Client: Which surface of the target does the binder cover?

Consultant: The target is a probable thymidylate kinase from Thermococci. The binder, a 73-residue minibinder, lies across several helices and loops, where hydrophobic patches are bordered by charged side chains. All structures and binding outcomes here are computed, not measured.

Client: The target sequence is: MFIVLEGIDGAGKSTQAKLLAEWFENRGYEVVLTKEPTDTPFGKLIRRLVLTGGKEGIIDGAKISHEAEALLFAADRAEHVDKLIKPSLEAGKVVISDRYFYSSLAYQWARGLDLEWLIDLNRFAVKPDIVFLLDLPVKESMNRIRSRKVKSEFDKIFELQRKVRENYLKLAEMFPEMKIINAMEDVETVHNQIIALIETLLGEE

The starting binder, our first parent sequence, is: MKDIDYMQVMYFLNDINDPEKAGSDEDFELFGKNILERYKGNEEIKELLKKAVENGKLSEKRKEFMEKLFEEN

In silico complex, binder last:
């Protein structure tokens, strides 16, 4: 079984992934808990060139292109699928990933890249059995940093995060494996909603 | 028209707000150094980051690192 957690940051993906892994382990399943970007050399390259964006991410006085950024994420994912996800599934293990290609669609579409191209770029991806979209309003994720002093810059980041969230909700209409979970609930309630869907999926087997 | 990469700023704000996501202390520190160097002289970005660090869930080590970094910039 291949399970993915998606959503904007602050939605509790890491916490829920750990709880889900423990739930399966307590029931005798062998679990692989993983994430993207990976901790492999490809994931480290993304961190240096894209995320931290220091001098290594500057070519001829400019940041690397959005296309190069998207290709780097896809390269990391291709190795993740080939070396970990697919072999683990073939070994009968439960694989739980914190982010997958849906993150690339949601974030890189918000950068202005063509959605059809992003989907094609990820055609190598193994289809998850279920994807939990932990949906959280942007105000809940960003309320702590609100300040009148930085209103203009805050508003720009707020709108970008809102665009990413809106993209995720549109993707949930396009990909039937995506299930929306209300991440405003407490940790236990969110976990129980996830488990209810998992138990339904296991009963259908 | 300043080319601020708001996606990059958003990524760092998210690392401050979710310490389990940020990876190693070395990666976090490199990110903080690079973002403040890139936006050197932008007081609005600096103030936004200060507020996030003040209200975030950073370890004491990471918080002290950022506070020292703000003083240097």
């Amino acid at each position: 079984m291949f399970i993915v957690l998606e959503g904007i940051d602050g939605a509790g993906k890491s916490t829920q992934a750990k709880l889900l892994a423990e739930w399966f382990e307590n029931r005798g399943y062998e679990v692989v808990l993983t994430k993207e970007p990976t901790d492999t050399p490809f994931g480290k390259l993304i961190r240096r060139l894209v995320l931290t964006g220091g001098k290594e991410g500057i070519i001829d006085g400019a940041k690397i292109s959005h296309e190069a950024e998207a290709l780097l994420f896809a390269a990391d994912r291709a190795e993740h699928v080939d070396k970990l996800i697919k072999p683990s599934l073939e070994a009968g293990k439960v694989v739980i990933s914190d982010r997958y290609f849906y993150s690339s669609l949601a974030y890189q579409w918000a950068r202005g890249l063509d959605l059809e191209w992003l989907i094609d770029l990820n055609r190598f991806a193994v289809k998850p059995d279920i994807v939990f979209l932990l949906d959280l309003p942007v105000k809940e994720s960003m309320n702590r940093i609100r300040s009148r002093k930085v209103k203009s810059e805050f508003d720009k980041i707020f709108e970008l995060q809102r665009k990413v969230r809106e993209n995720y909700l549109k993707l949930a209409e396009m990909f039937p494996e995506m299930k929306i979970i209300n991440a405003m609930e407490d940790v236990e309630t969110v976990h129980n909603q996830i488990i209810a869907l998992i138990e339904t999926l296991l009963g259908e087997e | 028209m300043k080319d601020i990469d708001y996606m990059q700023v958003m990524y760092f704000l998210n690392d401050i707000n979710d310490p389990e996501k940020a990876g190693s202390d070395e990666d976090f520190e490199l990110f903080g150094k690079n973002i403040l160097e890139r936006y050197k002289g932008n007081e609005e970005i600096k103030e936004l980051l200060k507020k996030a660090v003040e209200n975030g869930k950073l370890s004491e080590k990471r918080k002290e690192f950022m506070e020292k970094l703000f003083e240097e910039n």

The first trial is I45L, in helix 3, where the binder's Ile45 rests against target Glu153. How does it fare?

Consultant: It is a better predicted binder and becomes the parent sequence. Leucine only grazes Glu153, so any benefit may be indirect: binder Tyr11 gains a hydrogen bond to target Glu69, and binder Asp15 a salt bridge to target Arg47.

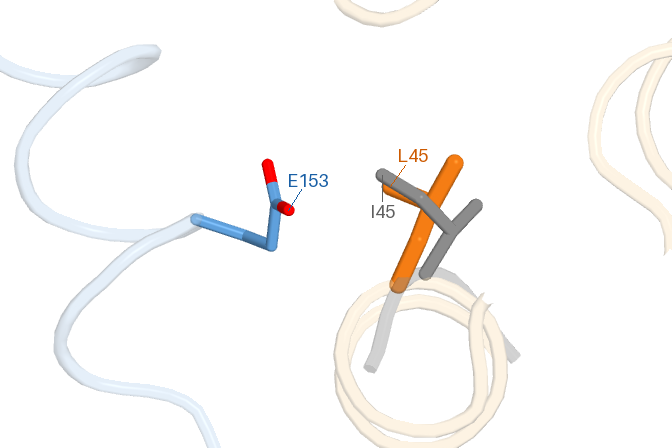
I45L beside Glu153, with the old side chain gray, the new one orange and target residues blue. In every panel, a dashed line is a polar contact in that particular model; some don't hold up in repeat predictions, and the text doesn't count them.

Client: What about K21R/F31M? Loop residue Lys21 pairs with target Asp98 but sits near the positive Lys13 and Arg99. Phe31, in helix 2, lies on target Leu51 and Thr52.

Consultant: The prediction is about level, so the parent sequence stays. Arginine loses the salt bridge and remains near Arg99, while methionine covers the same patch as phenylalanine.

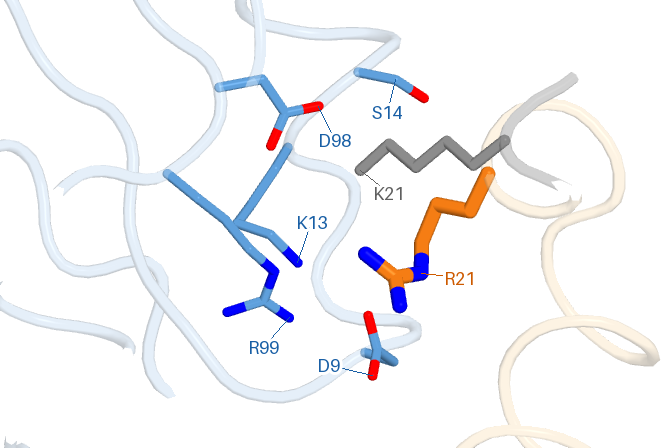
K21R with target Asp9, Lys13, Ser14, Asp98 and Arg99.

Client: And L45K/A52Q? In helix 3, Leu45 brushes target Glu153, and Ala52 brushes target Ile145.

Consultant: It comes out far behind in the prediction, with no reliable placement on the target. Longer polar side chains might disturb this helix's packing, but neither swap can be singled out.

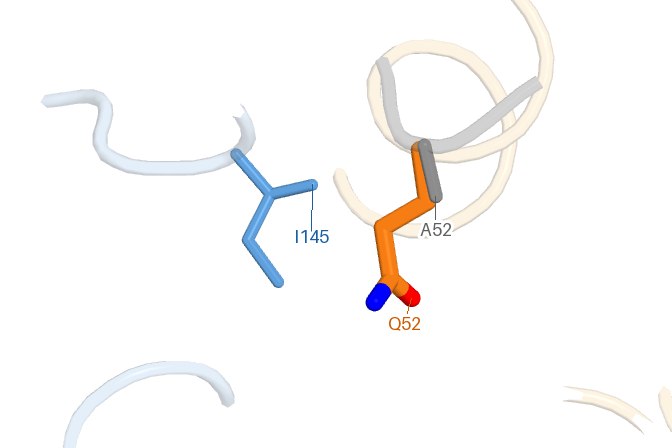
A52Q laid onto the parent's pose, beside target Ile145.

Client: Next is V9M/N55Y. Val9, in helix 1, touches target Ile157, and Asn55, in helix 3, hydrogen-bonds to the backbone of target Arg144.

Consultant: This is a much poorer predicted binder, and its position is uncertain. Both replacements are larger, so crowding is possible, as is loss of the backbone bond.

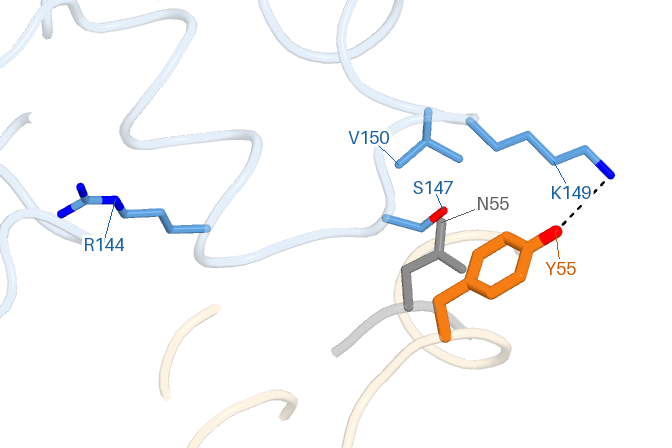
N55Y with target Arg144, Ser147, Lys149 and Val150.

Client: How about Y6W/F31K? Tyr6 hydrogen-bonds to target Glu153 and leans on Lys156 and Ile157. Phe31 covers target Leu51 and Thr52.

Consultant: The pair falls far behind in the prediction, without a dependable binding mode. Tryptophan lacks tyrosine's hydroxyl, and lysine brings charge to a largely nonpolar patch; either could be responsible.

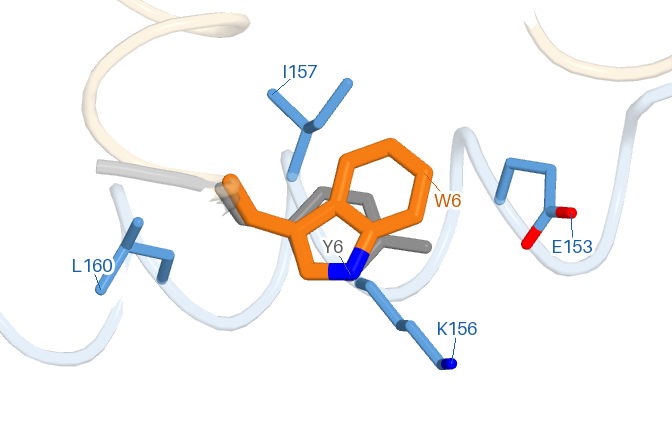
Y6W with target Glu153, Lys156, Ile157 and Leu160.

Client: What of I4V/K21D? Loop residue Ile4 scarcely reaches target Glu153, and Lys21 still sits among target Asp98, Lys13 and Arg99.

Consultant: It comes out ahead in the prediction, and both swaps enter the parent sequence. Valine remains peripheral. Aspartate keeps a backbone hydrogen bond to target Arg47 and plausibly relieves repulsion from Lys13 and Arg99, though it now shares Asp98's charge. The credit can't be divided.

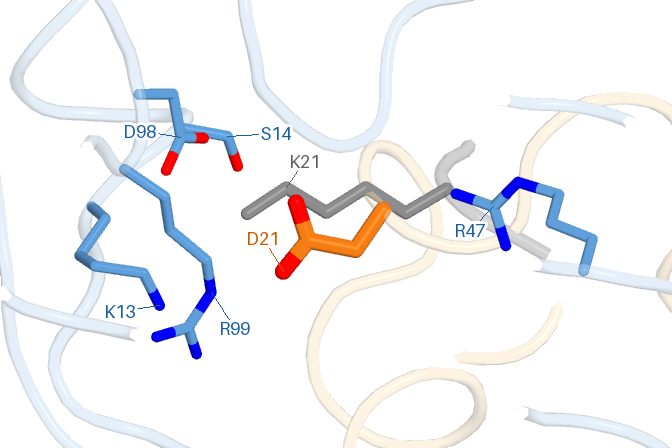
K21D with target Lys13, Ser14, Arg47, Asp98 and Arg99.

Client: And D5H/L30F? Loop residue Asp5 forms a salt bridge with target Arg111, while Leu30, in helix 2, grazes target Arg48.

Consultant: That is a poorer predicted binder. Phenylalanine settles against target Arg48 and Thr52, but histidine finds no lasting partner. The lost salt bridge may outweigh the added packing.

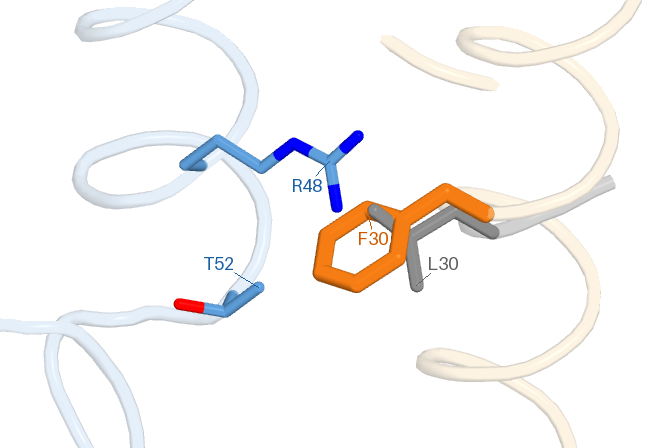
L30F with target Arg48 and Thr52.

Client: Then M7G/D27I. Met7, in helix 1, nestles against target Tyr107, Arg111 and Leu160. Asp27, in helix 2, pairs with target Lys44 and touches Arg47.

Consultant: The prediction puts it behind. Glycine gives up most of methionine's contact and tends to loosen helices. Isoleucine lies against target Arg47 and Arg48 but cannot form a salt bridge. Both swaps could contribute.

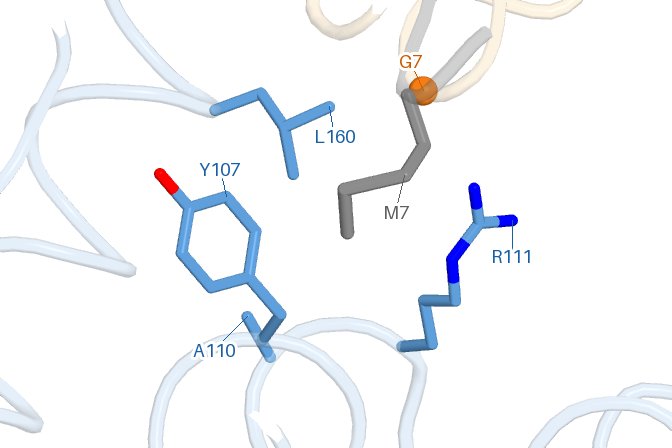
M7G with target Tyr107, Ala110, Arg111 and Leu160.

Client: What does M7R do alone, at that same site among target Tyr107, Arg111 and Leu160?

Consultant: It makes a far poorer predicted binder. Arginine reaches target Glu69, but abandons Tyr107 and Leu160 and puts positive charge beside Arg111, whose salt bridge with binder Asp5 disappears. The site appears to prefer nonpolar bulk.

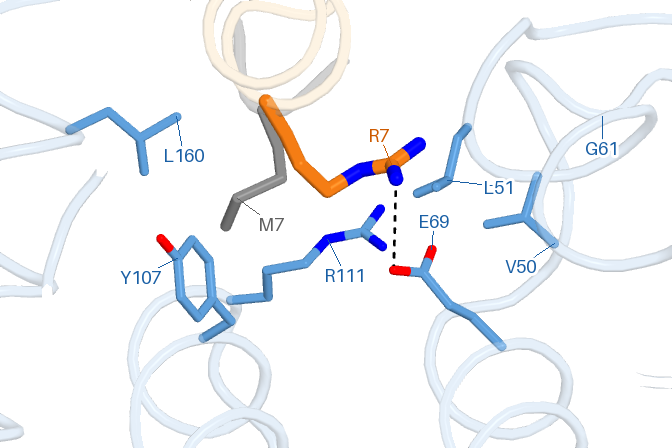
M7R with target Val50, Leu51, Glu69, Tyr107, Arg111 and Leu160.

Client: And N14M/L48I? Asn14, in helix 1, touches target Asp9. Leu48, in helix 3, sits among target Ile145, Val150, Glu153, Phe154 and Ile157.

Consultant: This one moves ahead in the prediction, and both swaps are carried forward. Methionine keeps Asp9 and also reaches target Tyr107, while isoleucine retains leucine's partners. Added hydrophobic packing is a plausible reason, though neither swap appears alone.

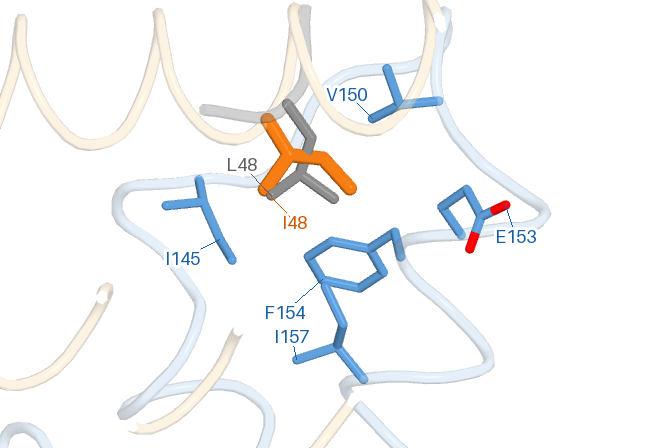
L48I with target Ile145, Val150, Glu153, Phe154 and Ile157.

Client: What about Y11V/D27Q? Tyr11, in helix 1, rests on target Leu51 and hydrogen-bonds to Glu69 and Gln108. Asp27 now only skims target Arg47 and Thr52.

Consultant: The result is a poorer predicted binder. Valine keeps Leu51 but loses the hydrogen bonds, and glutamine makes only glancing contacts. Losing tyrosine's reach and hydroxyl seems the likelier cost.

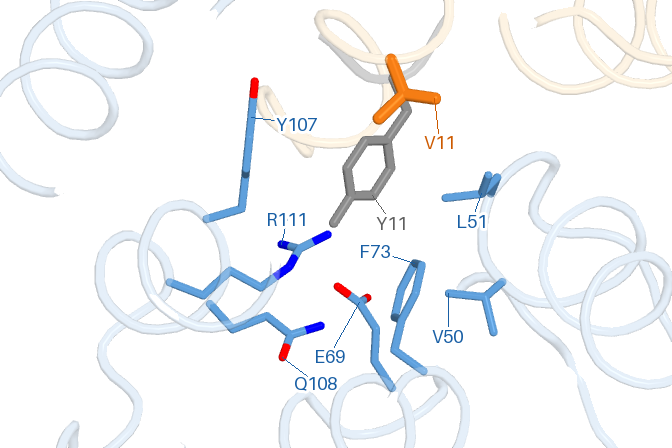
Y11V with target Leu51, Glu69, Phe73, Tyr107 and Gln108.

Client: And F31H alone, where Phe31 lies on target Leu51 and Thr52?

Consultant: The prediction is essentially unchanged, and the parent sequence stands. Histidine keeps that packing and adds a hydrogen bond to Leu51's backbone, while some contacts elsewhere fade. The patch seems to tolerate a polar ring.

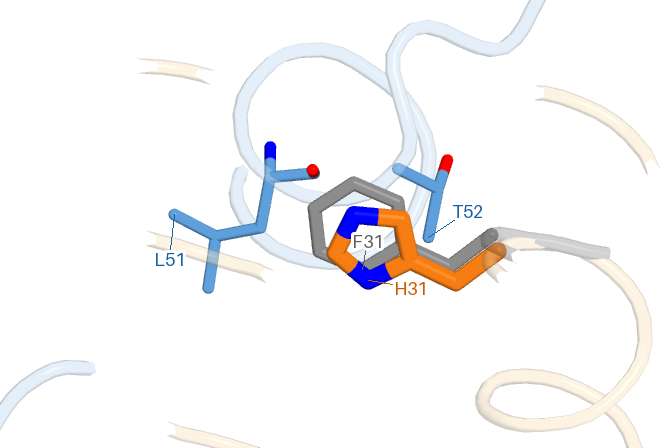
F31H with target Leu51 and Thr52.

Client: How does M7Q/E44Q fare? Met7 contacts target Tyr107, Arg111 and Leu160. Glu44, in helix 3, hydrogen-bonds to the backbone of target Ser152 and Glu153, close to Glu153's own negative charge.

Consultant: It comes out behind in the prediction. Binder Gln44 keeps those bonds without the repulsion, while binder Gln7 trades packing on Tyr107 for a bond to its backbone. Position 7 may again be missing its nonpolar side chain, though Gln44 could share the blame.

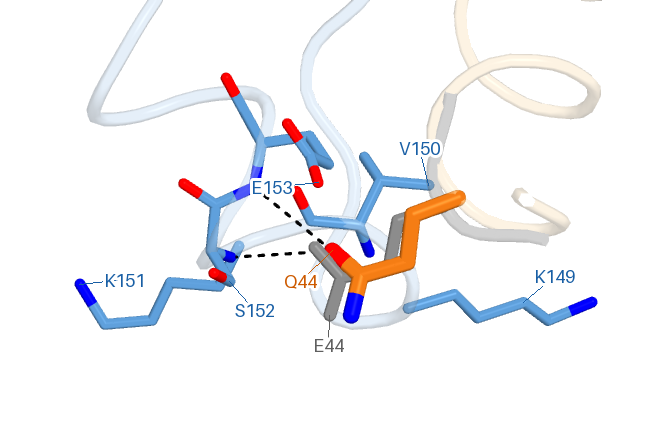
E44Q with target Lys149, Val150, Lys151, Ser152 and Glu153.

Client: And D15Q/F31I? Asp15, in helix 1, has a salt bridge to target Arg47, and Phe31 covers target Leu51 and Thr52.

Consultant: It is a better predicted binder and takes over as the parent sequence. Glutamine gives up the bridge and just brushes Leu51, while isoleucine extends its packing to Arg47. Binder Asp21 now pairs with Arg47, and binder Asp18 with target Lys35. This rearrangement may matter as much as either side chain.

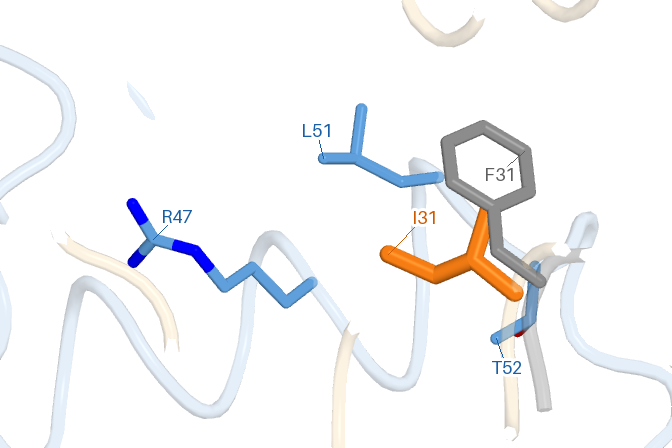
F31I with target Arg47, Leu51 and Thr52.

Client: What about D5N/E44I? Asp5 bridges to target Lys63 and Arg111, and Glu44 bonds to the backbone of target Ser152 and Glu153.

Consultant: It lands far behind in the prediction. Asparagine manages a hydrogen bond to Arg111 but no salt bridge. Isoleucine touches target Val150 and Glu153 but loses the backbone bonds. Weakening both polar anchors together probably explains the drop.

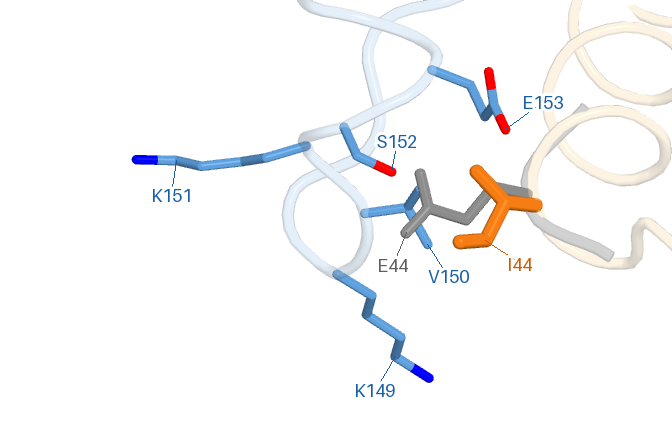
E44I with target Lys149, Val150, Lys151, Ser152 and Glu153.

Client: And D21E/N42Y, both in loops? Asp21 pairs with target Arg47, and Asn42 hydrogen-bonds to target Glu153.

Consultant: This is a poorer predicted binder. The longer glutamate switches to target Lys13 and Arg99, approaching the negative Asp98. Tyrosine touches Glu153 without the hydrogen bond, and binder Asp18 loses target Lys35. The new salt bridges apparently don't repay those losses.

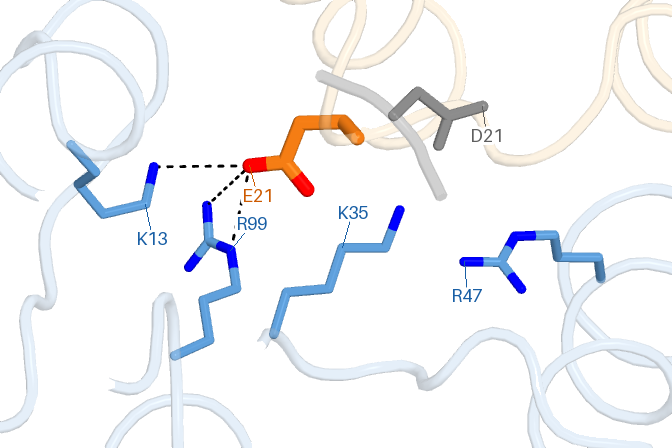
D21E with target Lys13, Lys35, Arg47 and Arg99.

Client: Which design is best overall?

Consultant: The one carrying I4V/N14M/D15Q/K21D/F31I/I45L/L48I. It is a far better predicted binder than the start, with a confidently modelled interface.

Its sequence is: MKDVDYMQVMYFLMQINDPEDAGSDEDFELIGKNILERYKGNEELKEILKKAVENGKLSEKRKEFMEKLFEEN

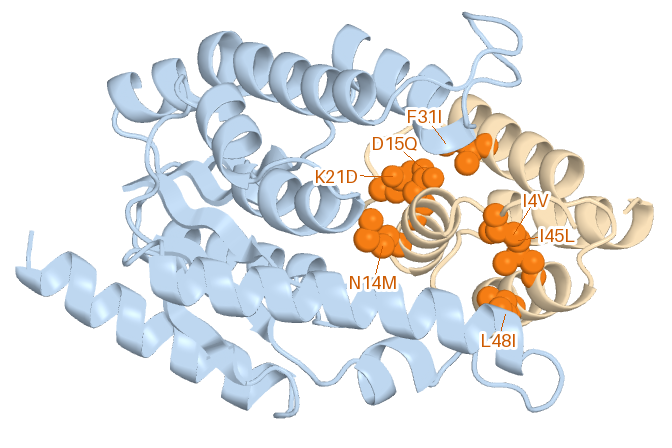
The final complex, target pale blue and binder pale orange, with side chains that differ from the start as orange spheres.

Client: So what does this target want from a binder?

Consultant: The predictions favor nonpolar side chains on its hydrophobic patches: binder Met7, Met10 and Met14 around target Tyr107, binder Ile48 against target Ile145 and Phe154, and binder Ile31 on target Leu51, where histidine is also tolerated. Binder Tyr6 and Tyr11 combine packing with hydrogen bonds, to target Glu153 and Glu69 respectively.

Around these, they favor acidic binder residues facing positive target ones: Asp5 at Lys63 and Arg111, Asp18 at Lys35, and Asp21 at Arg47. Binder Glu44 and Asn55 hold the target's backbone.

The clearest thing to avoid is positive charge at binder position 7. Shrinking positions 7 or 11, neutralizing Asp5 and making position 44 nonpolar also look unfavorable, though that evidence comes from paired swaps.